A nanobody at the surface of a GST C-terminal domain-containing protein

Our starting design is a nanobody that rests all three of its binding loops, CDR1, CDR2 and CDR3, against a largely helical patch on a GST C-terminal domain-containing protein from Ktedonobacteraceae. Every structure and outcome here is computed, and none comes from a binding measurement.

The target sequence: MIMNRDNPSDPLTAFNAIVDQFLRECCTLGEQYTIEDSLLFANFHAYWKHITADTSYPALLGQFRVALTQRKFHATGGKRPTWHGITLR

The starting nanobody: QVQLVESGGGLVQAGGSLRLSCAASGSPFSIKFMGWYRQAPGKQRELVAAIKASGSIRYADSVKGRFTLSRDNAKNTVYLQMNSLKPEDTAVYYCNVLAYGEYWGQGTQVTVSS

Computed backbone of the complex, before any changes:
Amino acid sequence: MIMNRDNPSDPLTAFNAIVDQFLRECCTLGEQYTIEDSLLFANFHAYWKHITADTSYPALLGQFRVALTQRKFHATGGKRPTWHGITLR
Amino acid sequence: QVQLVESGGGLVQAGGSLRLSCAASGSPFSIKFMGWYRQAPGKQRELVAAIKASGSIRYADSVKGRFTLSRDNAKNTVYLQMNSLKPEDTAVYYCNVLAYGEYWGQGTQVTVSS
């Protein structure tokens, strides 16, 4: 479980806020939707660069995947994972 | 595929102004961001300004108060008004669009002479 902290200087709180913005602004949710992990992350990464002026964040891909799992999305497929319940708007 | 048409670069004396434009076409998906990056010789490419679909705008600290980004929603076009130009603004400026994937323009040279 990731703690939901309200301190805006905390990197994890800031990261999760940006993930939530991305999901709201760039994604469409629905049980019928799927999207390849690589494409979803490429769009999140571009969004991250715009929001943070390309601020470095360690293990951005891994943290993004954790954030999706914590929000109850799941991925299937081994080497080329596909997320379910979400696609790009 | 998204196609980007950039214009407006050139040579200007310090203190002068330029206006860049970038028009996007060809995407069946909504555009999430449009904006500008720049790359000076020997430097990393850096964000200058970008606008979200919501209308929210972000500027690099080095250009705040001098550059203004605006969008014509009907034409999917962004404009970068660059005022009070300095020699350190000299760079190739690239249009950047996030849609279903990320797209880049060919770049336009901005040169500010002292």

Residues are numbered sequentially along each chain, with no antibody numbering scheme. In the binder's CDR1, Ser30 and Lys32 hydrogen-bond to the backbone of target Arg89, while Phe33 lies against target Tyr47, His50 and Ile51. In CDR2, Lys52 forms a salt bridge with target Glu25, and Arg58 reaches the backbone of target Ile51. In CDR3, Asn96 hydrogen-bonds to target His50, Leu98 and Tyr100 add packing, and Glu102 pairs with target Lys49.

We begin with arginine in place of both Tyr100 and Gly101, and the modelled interaction gets stronger. Tyr100 lay against target Leu39 and Leu88. Arg100 keeps the Leu39 contact and takes over the backbone hydrogen bond to target Asn43 from position 101, where the new arginine only grazes the surface. Nearby packing shifts too, so neither change can claim the gain alone. This mutant becomes the running best.

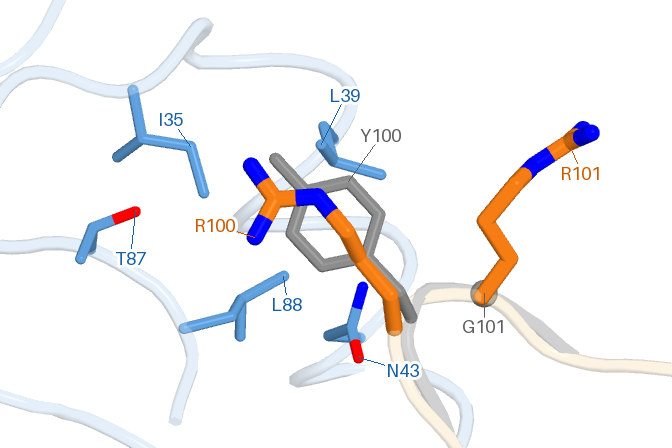
Arginine at binder positions 100 and 101 near target Leu39, Asn43 and Leu88, with old side chains gray, new ones orange and target residues blue. These views use one predicted model apiece and draw its polar contacts as dashes; the text goes by what most predictions agree on, which may be fewer bonds.

With tryptophan in place of Lys32 and arginine in place of Leu98, predicted binding is far weaker, and no reliable bound arrangement emerges. Lys32 had touched target Cys26 and Arg89, and Leu98 had fitted against target Asn43 and Ala46. A bulky ring or a partly buried charge could be the trouble. We keep neither.

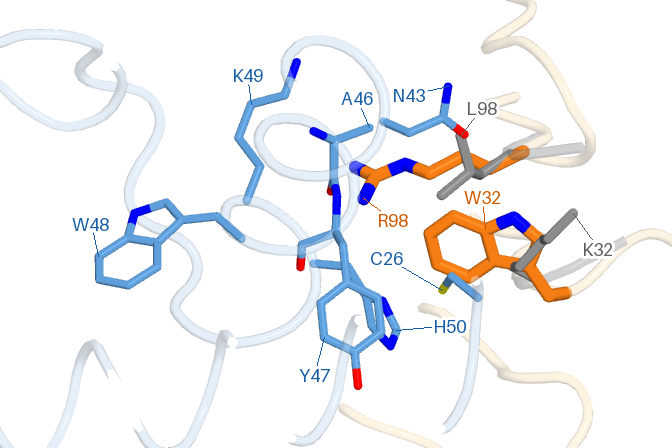
Trp32 and Arg98 laid onto the earlier pose, near target Cys26, Asn43 and Ala46.

Valine in place of the binder's Ile51 is predicted to be harmless, with no real gain. Neither side chain makes lasting contact with the target, which probably explains the indifference, although Lys32 stops leaning on target Arg89. Isoleucine stays.

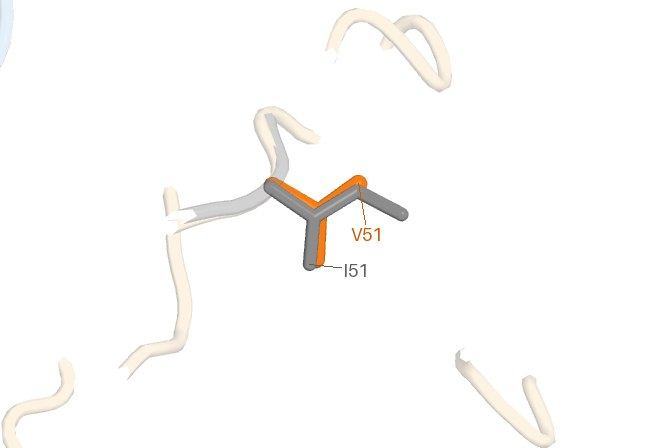
Valine in place of binder Ile51, with no target residue close enough to draw.

Next comes arginine in place of Lys52, and predicted affinity increases. Lysine paired with target Glu25 and touched His50. Arginine does both and also lies against target Tyr47 and Ile51. Its longer side chain and flat guanidinium group seem able to serve the acid and cover the neighboring helix at once. Arg52 joins the running best.

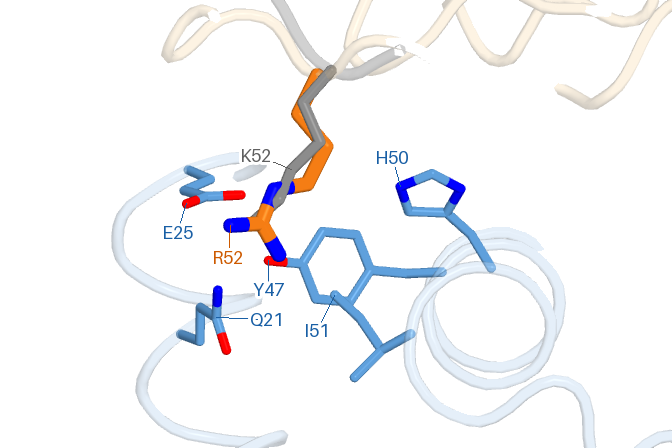
Arginine in place of Lys52, beside target Glu25, Tyr47, His50 and Ile51.

Lysine in place of Arg52, together with threonine in place of Arg100, scores far below the running best. The binder's placement becomes uncertain. One change undoes the preceding gain, and the other shortens the side chain that reached target Leu39, so either may contribute. Both arginines stay.

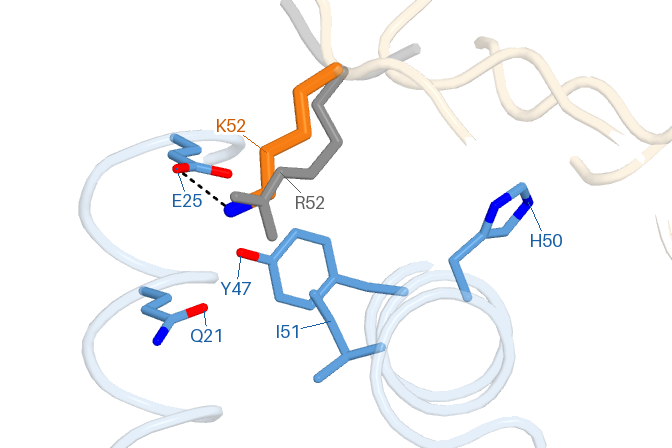
Lysine in place of Arg52, near target Glu25, Tyr47 and His50.

Now take glycine in place of Phe29, isoleucine in place of Ser30 and phenylalanine in place of Lys32. Predicted binding is stronger. Phe29 was only brushing the target, and glycine makes no steady contact. Positions 30 and 32 give up their hydrogen bonds to the backbone of target Arg89: Ile30 now rests against that residue, and Phe32 spans target Cys26, Leu88 and Arg89. Meanwhile, binder Arg100 picks up a bond to the Arg89 backbone, and Leu98 regains contact with target Tyr47. This corner appears to welcome nonpolar cover, though we cannot divide the credit. All three changes go forward.

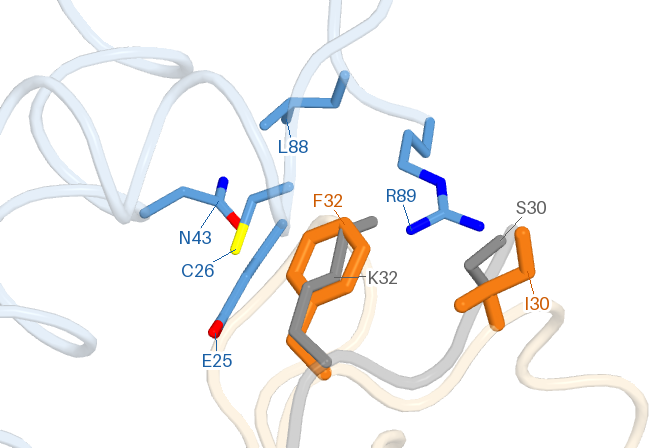
Phe32 and Ile30 in place of lysine and serine, near target Cys26, Leu88 and Arg89.

For tyrosine in place of Arg58 with phenylalanine in place of Leu98, predicted affinity decreases sharply. Arg58 had bonded to the backbone of target Ile51, and Leu98 had nestled among target Asn43, Ala46 and Tyr47. Rigid rings may fit these sites poorly, but without a trustworthy pose we cannot tell. The pair is dropped.

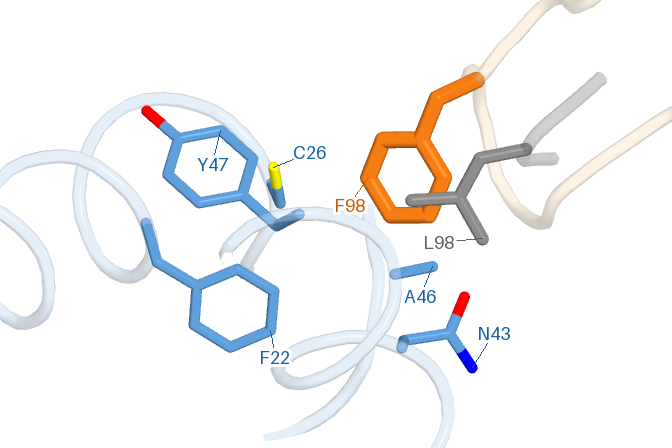
Phenylalanine in place of Leu98, among target Asn43, Ala46 and Tyr47.

The next mutant has methionine in place of Arg58, valine in place of Arg100 and threonine in place of Arg101. It scores far below the running best and finds no settled position. Arg101 was doing little, but Arg100 lay along target Leu88 and bonded to the backbones of Leu88 and Arg89. Valine has no side-chain donor for such bonds, and methionine has none for target Ile51. We move on without these changes.

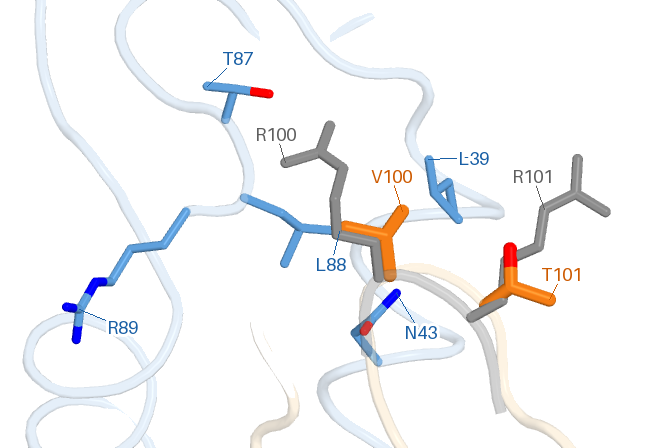
Val100 and Thr101 laid onto the earlier pose, near target Asn43, Leu88 and Arg89.

Lysine in place of Arg58 plus tyrosine in place of Arg100 is predicted to be very harmful, leaving the binding mode undefined. Lysine keeps the positive charge near target Ile51, whereas tyrosine removes the guanidinium group from beside target Leu88 and Arg89. The running best stands.

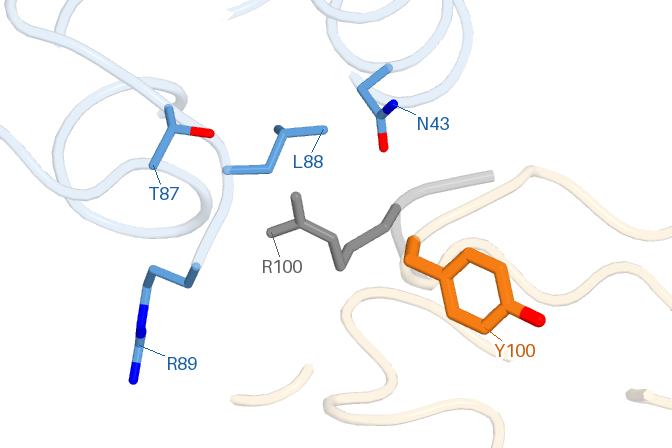
Tyrosine in place of Arg100, laid onto the earlier pose near target Asn43, Leu88 and Arg89.

Lysine in place of Arg58, on its own, leaves predicted binding about the same. It makes the same hydrogen bond to the backbone of target Ile51. That points to Tyr100 as the likely problem in the previous mutant, even though the starting design accommodated it among different neighbors. Arg58 stays for now.

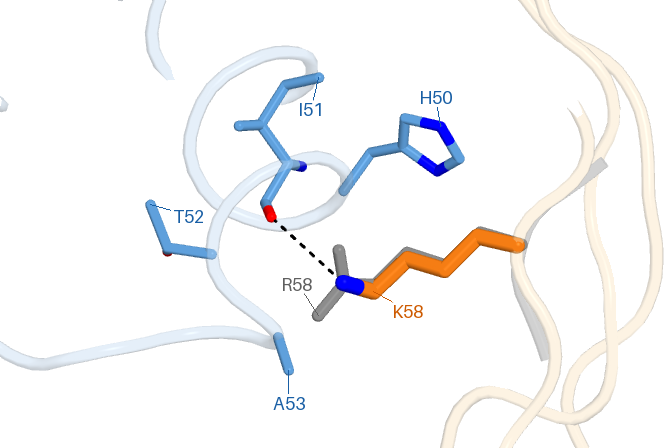
Lysine in place of Arg58, beside target His50, Ile51, Thr52 and Ala53.

With valine in place of Ile30 and tyrosine in place of Arg100, the modelled interaction gets much weaker, and the docking is unreliable. Valine offers target Arg89 a little less surface, but tyrosine's inability to reproduce the arginine's backbone bonds is the more plausible cause. Neither is kept.

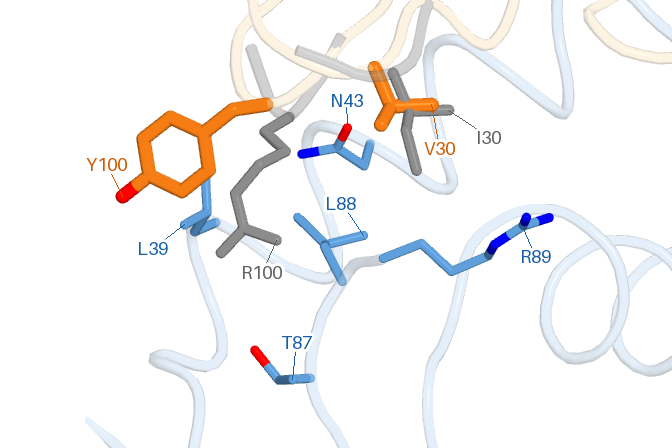
Tyr100 and Val30 laid onto the earlier pose, near target Leu88 and Arg89.

Consider tyrosine in place of Phe32, histidine in place of Phe33 and phenylalanine in place of Leu98. Predicted affinity decreases steeply, with no dependable complex to inspect. The changes add a hydroxyl near target Cys26, a more polar ring by target Ala46 and His50, and more bulk by target Tyr47. Phe98 has now appeared in two heavy losses, though never alone. We discard the set.

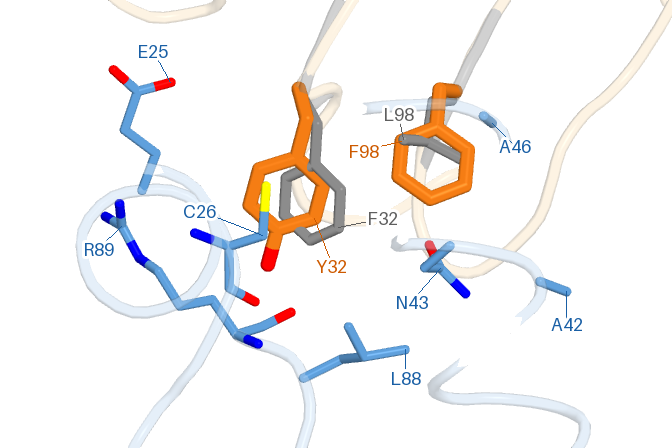
Tyr32 and Phe98 laid onto the earlier pose, near target Cys26, Asn43, Ala46 and Arg89.

Methionine in place of Phe33 with tyrosine in place of Arg100 also scores far below the running best and lacks a clear pose. Phe33 had covered target Ala46 and His50. Since Tyr100 is already suspect, we learn little about methionine there, and neither change survives.

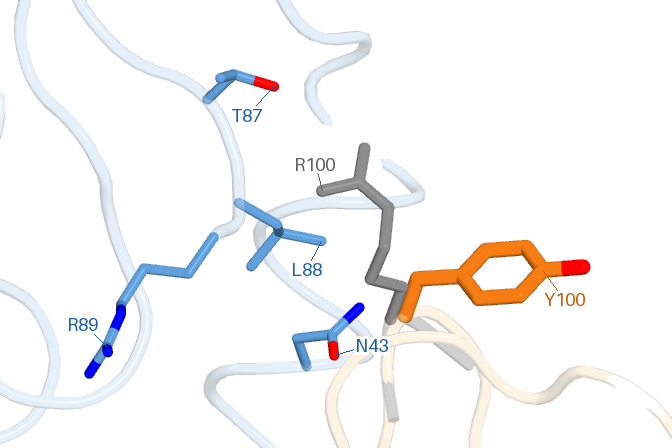
Tyrosine in place of Arg100, laid onto the earlier pose beside target Thr87, Leu88 and Arg89.

Then we have lysine in place of Arg52 as a single change, and predicted binding is far weaker. The salt bridge to target Glu25 remains, but the packing against target His50 and Ile51 disappears. Charge alone is evidently not enough, and the surface that arginine covers seems to matter. Arg52 stays.

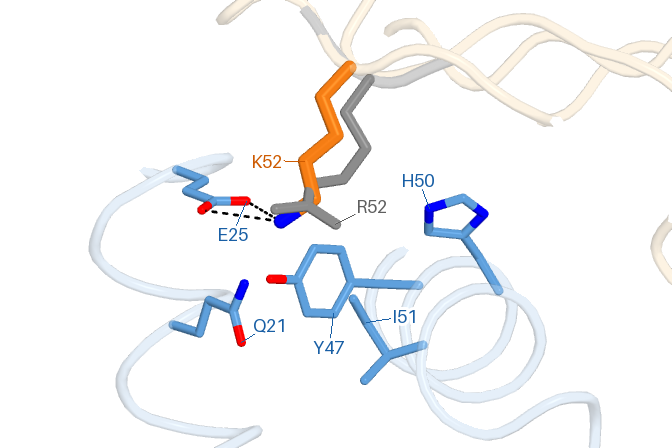
Lysine in place of Arg52, with target Glu25, His50 and Ile51.

Alanine in place of Phe33, combined with lysine in place of Arg58, is predicted to be helpful. Ala33 still touches target His50 but no longer Ala46. Lys58 rests against target Ile51 and Thr52, where arginine had made a backbone bond. The binder's framework residue Tyr37 now leans on target His50 and hydrogen-bonds to it, and Phe32 trades target Leu88 for Asn43. Arg52 loses touch with target His50, and Leu98 with target Asn43. Lys58 alone was neutral, so the gain probably needs alanine, perhaps because removing the ring lets the helix settle toward the framework. This is our new running best.

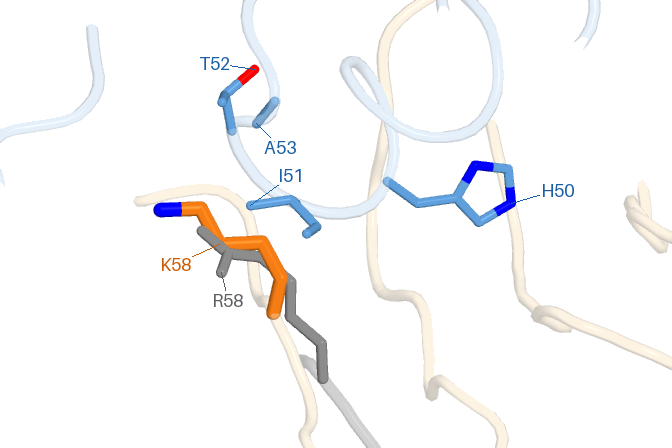
Lysine in place of Arg58, next to target Ile51 and Thr52.

With tryptophan in place of both Phe32 and Arg100, and serine in place of Asn96, the modelled interaction gets far weaker. No convincing arrangement is found. Two large rings may crowd the area around target Asn43 and Arg89, and serine may be too short for the bond that Asn96 made to target His50. All three are set aside.

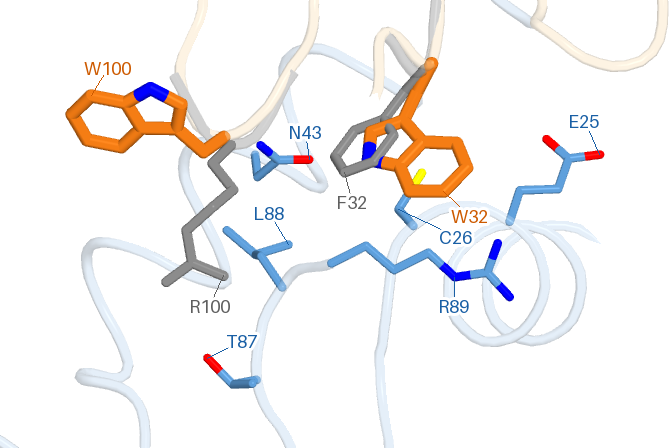
Trp32 and Trp100 laid onto the earlier pose, near target Cys26, Asn43, Leu88 and Arg89.

Predicted affinity decreases greatly with asparagine in place of Phe32 and tyrosine in place of Arg100, and the pose is again doubtful. A small polar side chain is unlikely to cover target Cys26, Asn43 and Arg89 as the ring did, and arginine's bond to the target Leu88 backbone is presumably gone. We retain Phe32 and Arg100.

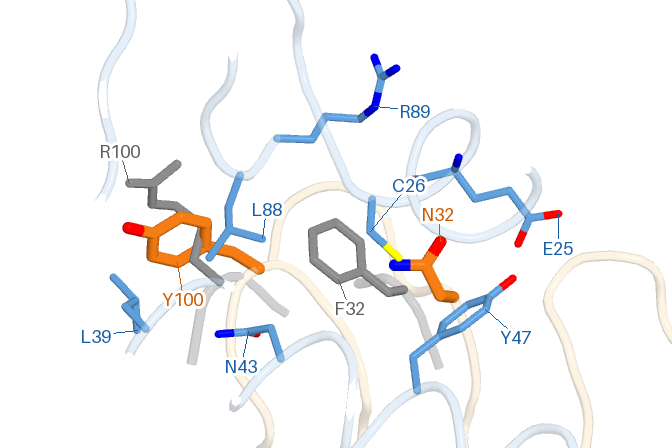
Tyr100 and Asn32 in place of arginine and phenylalanine, near target Cys26, Asn43, Leu88 and Arg89.

Arginine in place of Lys58, phenylalanine in place of Arg100 and glycine in place of Arg101 together are predicted to be very harmful. The binder has no well-defined seat. Both basic residues have served at position 58, and Arg101 had no steady contact, so suspicion falls mainly on the loss of Arg100 beside target Leu88 and Arg89. The running best is unchanged.

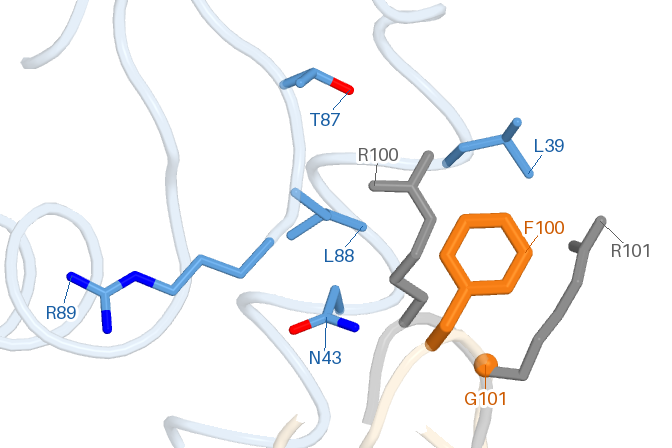
Phe100 and Gly101 laid onto the earlier pose, near target Asn43, Leu88 and Arg89.

Phenylalanine in place of Arg52 with arginine in place of Leu98 gives much weaker predicted binding and no credible pose. Phenylalanine can supply neither the salt bridge to target Glu25 nor the hydrogen bond that Arg52 now makes to target Tyr47. Arg98 brings a charge to the spot where leucine lay against target Ala46 and Tyr47. Either could be costly, and both are left out.

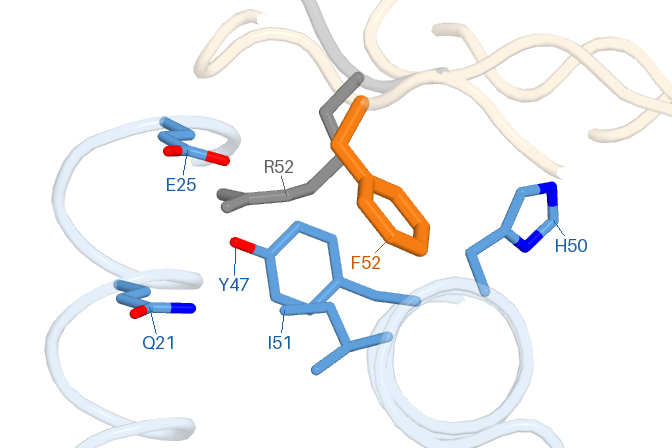
Phenylalanine in place of Arg52, laid onto the earlier pose near target Glu25, Tyr47 and Ile51.

The best design overall is therefore the one that adds Ala33 and Lys58 to Gly29, Ile30, Phe32, Arg52, Arg100 and Arg101. It scores far above the start, and its interface is predicted with confidence.

Its sequence: QVQLVESGGGLVQAGGSLRLSCAASGSPGIIFAMGWYRQAPGKQRELVAAIRASGSIKYADSVKGRFTLSRDNAKNTVYLQMNSLKPEDTAVYYCNVLARREYWGQGTQVTVSS

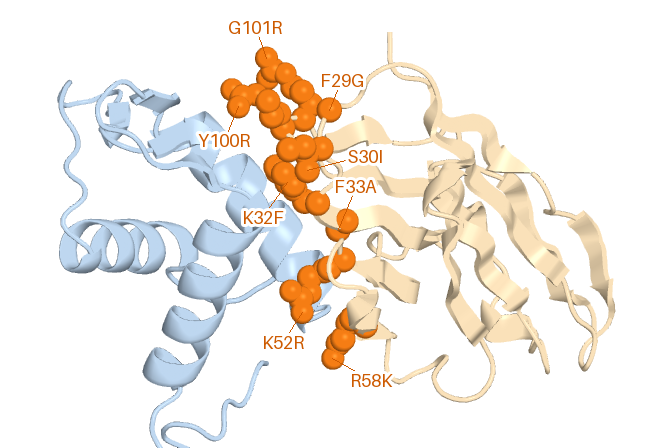
The whole final complex, with the target pale blue, the binder pale orange and the side chains that differ from the start as orange spheres.

So what does this target want from a binder? The predictions most clearly favor arginine at position 52, pairing with target Glu25 while covering target Tyr47 and Ile51. They also favor arginine at 100, whose main chain bonds to target Asn43 while its side chain engages Leu88 and Arg89. Every mutant that removes it fares much worse, although always alongside other changes. Nonpolar Ile30 and Phe32 suit the corner around target Cys26 and Arg89, and Leu98 suits target Ala46 and Tyr47. Around target His50, the favored arrangement is a small residue at binder position 33, hydrogen bonds from Tyr37 and Asn96, and packing from Leu47 and Ala50. Position 58 accepts either lysine or arginine beside target Ile51.

The predictions argue against lysine at 52, even with its salt bridge intact, and against aromatic or short side chains at 100. On less direct evidence, from combined changes only, they also disfavor a ring or a charge at 98, and tryptophan or a polar replacement for Phe32.